Researcher: The target is a lipoprotein antigen from Erythrobacteraceae, possibly a single domain of it, and the design is a 77-residue minibinder.

Target: MNMRFVAPLACAAALLSACSSADEPAEEAAPETPAPVLTNSPTPIAAPDGSPLAPGSWSINESASGASATFGQADTDPLVNITCNRESNGLTLSINTPKLGSQAWVIEAGGTAARLDTMSNGEVVPYQVAAIALDAPVFGGFVQPGGTIEMTGPAGEVIRLPTAPGIRRVFEACA

Starting design: SNLSDEDARDFYIFLYEKLGEKVDPGKLRTAMKKYLKEGDDSLFEKLGVMDVKKFKEYLKEFRKLKEKEEKEEEEQQ

A model of the two together, with the target as the first chain:
């Protein structure tokens, strides 16, 4: 028996049933955008060409420290996150893909495309993160109403998101 | 949590590979963080990622793989 496997019978199931009583902190996706469409419109599940969109919606958050746009389903970690850190004036894009090391993603929006070089961050359950610069035309496509953001990973995985004009606030926080 | 940071990261990737394209990465990450922080595996089922019995089977399979890898590394030295 290997003593290193003090894999512990942490029979904490009863404890943690109580912790999971949070029925979601209820960020219903539409903080201060013109939002009633965003929070109670679960229904476009396809891009205009019929391809499926990722489930979820955008939520925009602003604070003194910066701004973020977070795409995902309620009460789950985001699939994609765009963050402005006002102190560093730095913009990042994070992709929830459980891969380590460097990846190359192709991002398409608004009729343009760009390559985004990502790296896993140091979290135990990591994101793929890239610094982004607003001079790339593709990011103008993120804010055009009625469009699609398409992100293609190195293994051919595709994430399709609706555009969101509210993302402009995140970009402006670091402009 | 019951896993080292390295093993937890490896287990997260292992689960993603086992579940394939059907899994929602946000749900998986949320459930995994709860499990790692609090030992609570109930969110896997509550969020529809997998039933708790299957989660425990995968965890057992993962631990066997890590144990096997450690033995192979020792034999190579």

How does the design sit?

Modeller: The binder's first helix lies against target loop residues P98, L100 and V124 to P126. Its second helix meets target T76, D77, L79, N96 and Y127, with salt bridges to D77 and E123. All structures and binding effects here come from computation rather than measurement.

Researcher: The first candidate is P25->E. What effect is expected?

Modeller: Binder P25, in helix 2, rests on target L79 and N96, and its backbone hydrogen-bonds to N96. The change is expected to diminish binding greatly, and no reliable placement emerges. Proline probably supplies both a nonpolar surface and a rigid start to the helix.

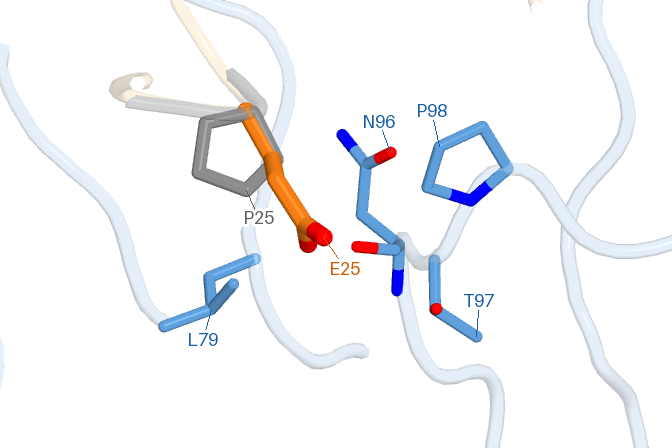
P25->E is overlaid on the parent's pose near target L79, N96 and P98, with the old side chain gray, the new one orange and target residues blue. Each close-up shows one of several predicted models, with close polar atoms joined by dashes; the text counts only contacts that most of the models share.

Researcher: What does Y16->E do to affinity?

Modeller: Binder Y16, in helix 1, lies against target P98. The change is predicted to reduce affinity sharply. Glutamate still reaches P98, but the binder shifts, and its R29 trades salt bridges with target D77 and E123 for hydrogen bonds. An aromatic face likely suits the proline ring better than a charge does.

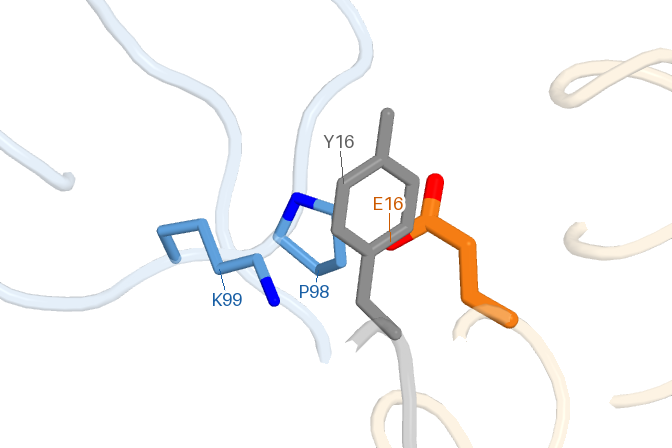
Y16->E beside target P98 and K99.

Researcher: Summarise the consequence of E67->D.

Modeller: Binder E67, in helix 4, has no lasting contact with the target. Predicted binding is essentially unaltered. Aspartate makes no lasting contact either, so the shorter acid presumably matters little. The parent sequence stays.

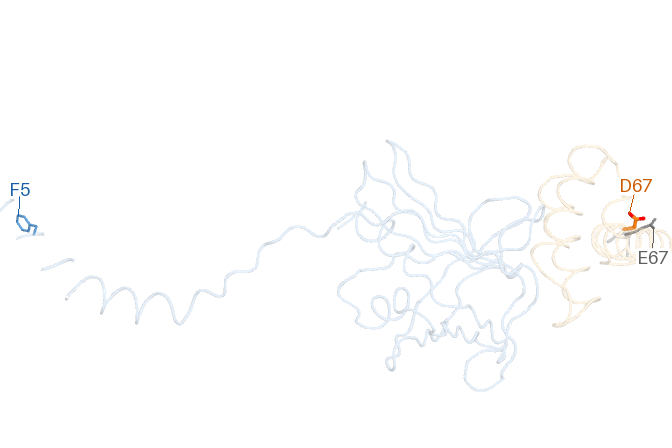
E67->D with target F5.

Researcher: Does Y12->F alter the binder's hold?

Modeller: Binder Y12, in helix 1, sits against target P98, V125 and P126. Yes, the modelled hold is reduced. Phenylalanine keeps P98 and V125 but loses P126, and binder R29 again exchanges its salt bridges for hydrogen bonds. The hydroxyl may help keep this region in register.

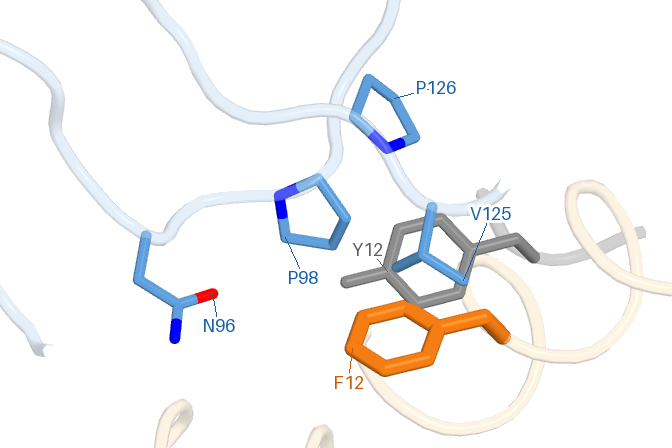
Y12->F among target N96, P98, V125 and P126.

Researcher: And what is expected of Y12->L?

Modeller: It replaces the same tyrosine against target P98, V125 and P126. It is expected to diminish binding greatly, leaving no dependable pose. Together with phenylalanine, this suggests that both ring and hydroxyl matter, and that being hydrophobic is not enough.

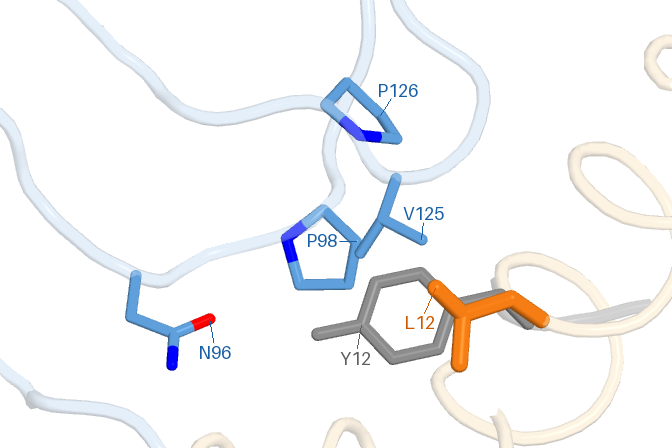
Y12->L among target N96, P98, V125 and P126.

Researcher: What do D24->T and T30->Y together do to affinity?

Modeller: Binder D24, in the loop before helix 2, hydrogen-bonds to target Q73. Binder T30, within that helix, touches target T76 and hydrogen-bonds to the D77 backbone. The pair is predicted to raise affinity and becomes the parent sequence.

T24 only grazes Q73, while Y30 spreads over target D75, T76 and D77. Binder G26 gains a backbone-to-backbone hydrogen bond with D77, and binder M32 meets target V125, though the P25 bond to N96 and the R29 bond to Y127 go. Broader coverage of the loop may explain the gain, but this candidate cannot separate the changes.

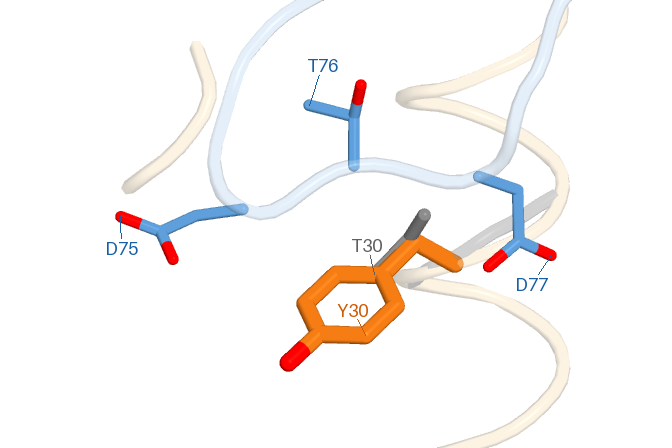
T30->Y beside target D75, T76 and D77.

Researcher: Summarise the consequence of R29->K.

Modeller: Binder R29, in helix 2, lies against target D77, V125 and Y127, forms salt bridges with D77 and E123, and hydrogen-bonds to the V125 backbone. Predicted binding is much reduced, with no convincing pose. Lysine keeps the charge, but probably cannot serve several partners at once as arginine's flat, branched tip can.

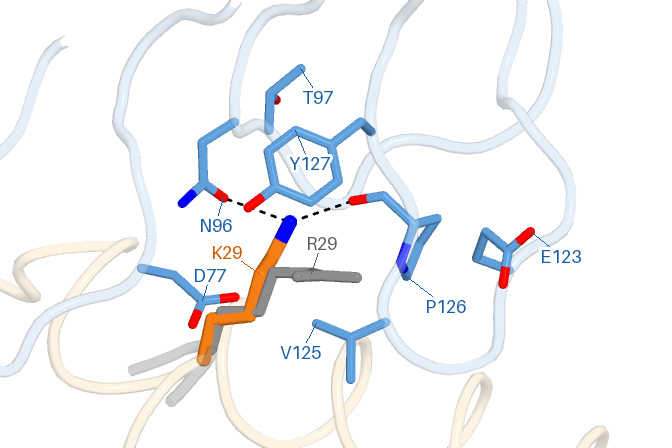
R29->K among target residues including D77, E123, V125 and Y127.

Researcher: Does K27->E with M32->K alter the hold?

Modeller: In helix 2, binder K27 touches target T76 and binder M32 touches target V125. Yes, the modelled hold is far weaker, and the binder has no trustworthy placement. An acid near the target's acidic loop could be costly, as could a charge against valine, but neither change is isolated.

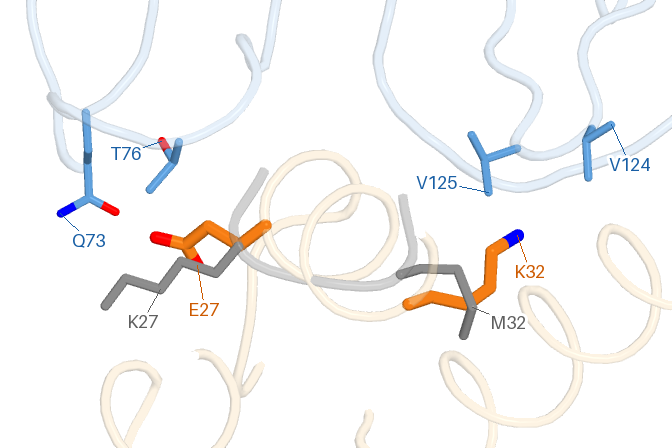
K27->E and M32->K overlaid on the parent's pose near target Q73, T76, V124 and V125.

Researcher: What effect is expected from D5->W?

Modeller: Binder D5, early in helix 1, touches target V124. The change is expected to enhance binding and joins the parent sequence. Tryptophan covers target G122, E123 and V124, binder L36 also reaches V124, and binder P25 regains its backbone bond to N96. The broad ring likely covers this loop better, and removing an acid near E123 may help.

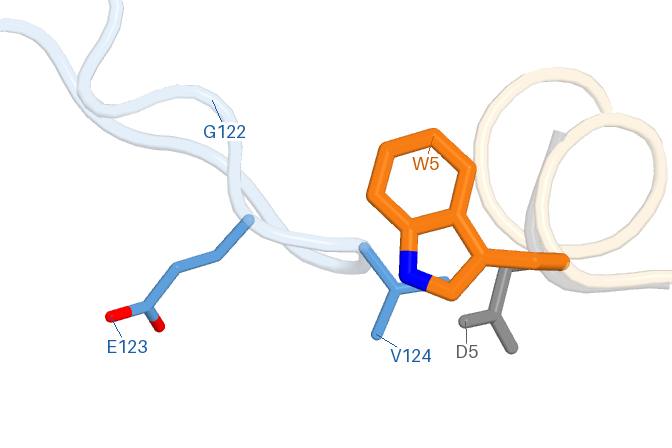
D5->W beside target G122, E123 and V124.

Researcher: What does S4->N do to affinity?

Modeller: Binder S4, in the loop before helix 1, makes no persistent target contact. The change is predicted to leave affinity about the same. Asparagine makes none either, which probably explains it, and the parent keeps serine.

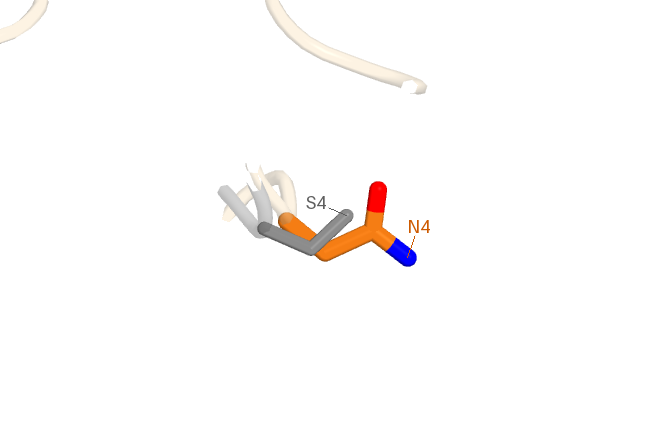
S4->N, with no target residue close enough to draw.

Researcher: Summarise the consequence of the reversal T24->D.

Modeller: Binder T24 has no stable target contact in the current parent. Predicted binding is about unaltered, so threonine stays. Aspartate restores the hydrogen bond to target Q73, while binder R9 loses touch with target P126. That bond seems to add little, which points to T30->Y as the likelier source of the earlier paired gain.

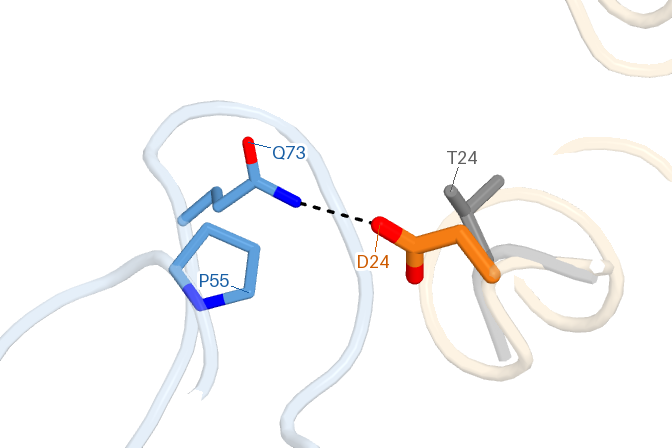
T24->D with target P55 and Q73.

Researcher: Does R9->H alter the hold?

Modeller: Binder R9, in helix 1, lies against target L100, V124 and P126. Yes, the modelled hold becomes firmer, and the change enters the parent sequence. Histidine keeps L100 and P126 and hydrogen-bonds to the V124 backbone. Binder W5 now reaches L100, binder I13 moves from L100 to K99, and binder Y30 gains a backbone bond to D77, while binder L36 leaves V124. A compact ring that can hydrogen-bond plausibly fits this mostly nonpolar patch better than a long, charged chain.

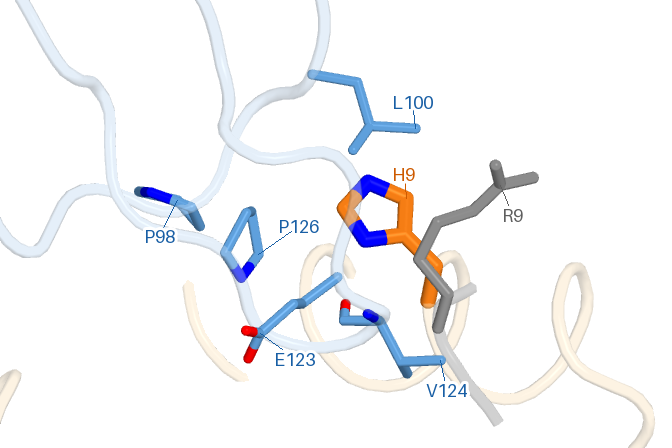
R9->H among target P98, L100, E123, V124 and P126.

Researcher: What is expected of Y30->H?

Modeller: Binder Y30 rests on target T76 and D77, with that backbone bond to D77. The change is expected to diminish binding greatly. Histidine only brushes D75, T76 and D77, so it appears to offer neither tyrosine's coverage nor the contacts of the original threonine.

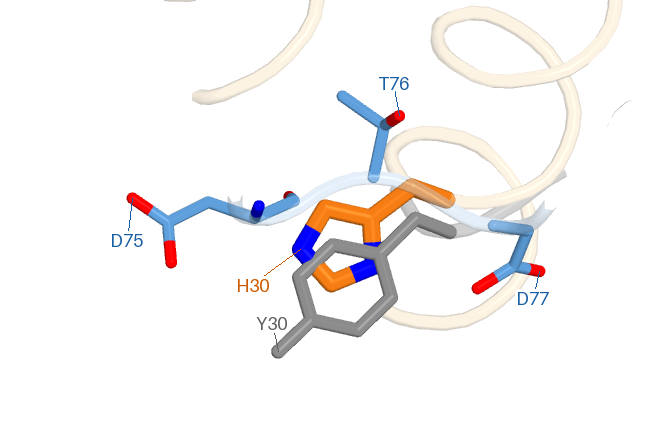
Y30->H beside target D75, T76 and D77.

Researcher: What does M32->L do to affinity?

Modeller: Binder M32 leans on target V125. The change is predicted to reduce affinity sharply, and no credible pose remains. Branched leucine may lack methionine's reach and flexibility, though this contact alone does not explain so large a loss.

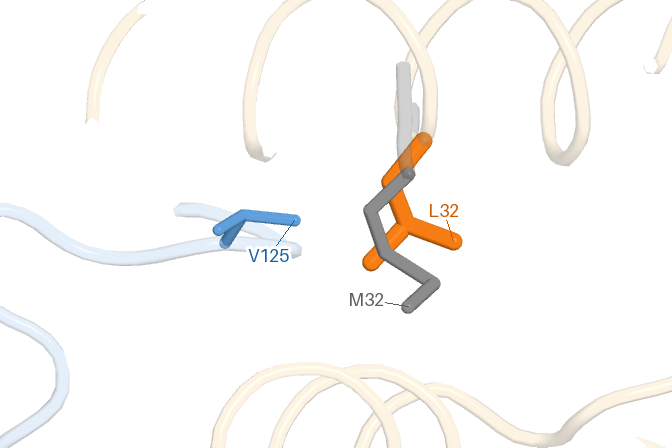
M32->L beside target V125.

Researcher: Summarise the consequence of M32->L with K33->N.

Modeller: Binder M32 and K33 both touch target V125, and K33 forms a salt bridge with target D77. Predicted binding is much reduced, again without a reliable pose. Asparagine cannot make that bridge, but M32->L is already damaging alone, so the cost of K33->N is unknown.

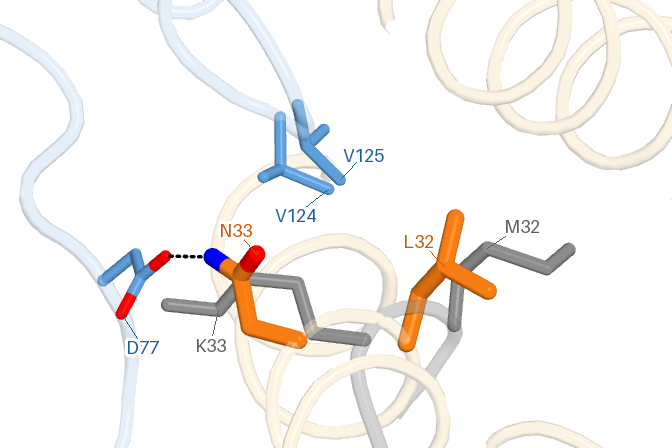
M32->L and K33->N near target D77, V124 and V125.

Researcher: Does K27->S with R29->Y alter the hold?

Modeller: Binder K27 touches target T76, while binder R29 links target D77, E123, V125 and Y127. Yes, the modelled hold is far weaker, with no dependable placement. Tyrosine cannot form arginine's salt bridges, a plausible cause given the lysine result, although K27->S may contribute.

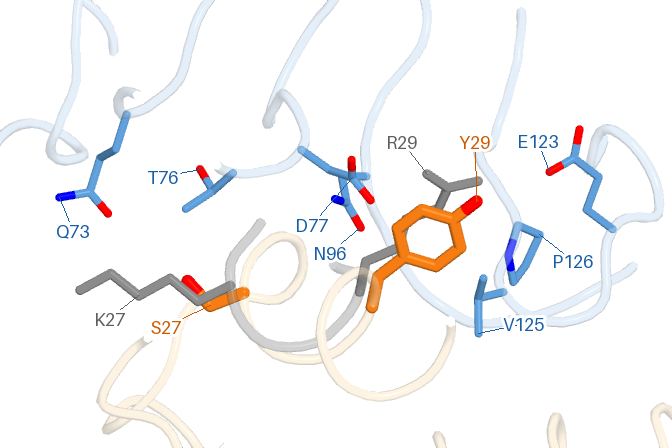
K27->S and R29->Y overlaid on the parent's pose near target residues including T76, D77, E123 and V125.

Researcher: Which design comes out best?

Modeller: The one carrying D5->W, R9->H, D24->T and T30->Y. It is predicted to bind far better than the start, with a confidently modelled interface.

Final design: SNLSWEDAHDFYIFLYEKLGEKVTPGKLRYAMKKYLKEGDDSLFEKLGVMDVKKFKEYLKEFRKLKEKEEKEEEEQQ

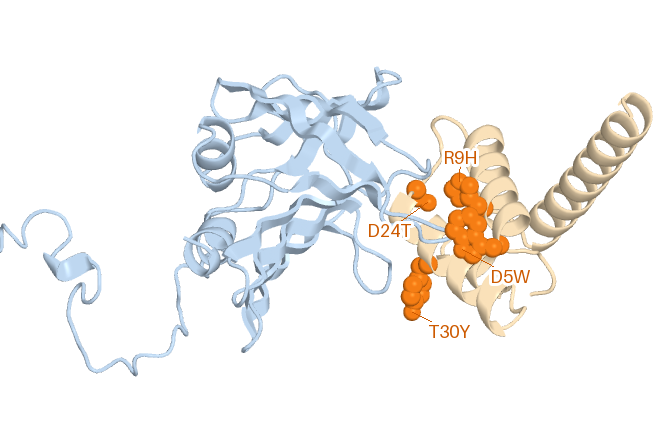
The whole final complex, with the target pale blue, the binder pale orange and side chains that differ from the start as orange spheres.

Researcher: What does this target want from a binder?

Modeller: On helix 1, the predictions favor rings against the target's loops: W5 over L100, E123 and V124, H9 bonding to the V124 backbone, Y12 against P98, V125 and P126, and Y16 on P98. On helix 2, they favor P25 against target L79 and N96, R29 bridging D77 and E123, Y30 along T76 and D77, and flexible M32 on V125. Binder K27 and K33 are sensible to keep, though neither is changed alone. Binder positions 4, 24 and 67 tolerate the swaps tried.

The predictions argue against glutamate at binder positions 16 and 25, and against seemingly mild changes in the core of the interface: Y12->F or Y12->L, R29->K, Y30->H and M32->L.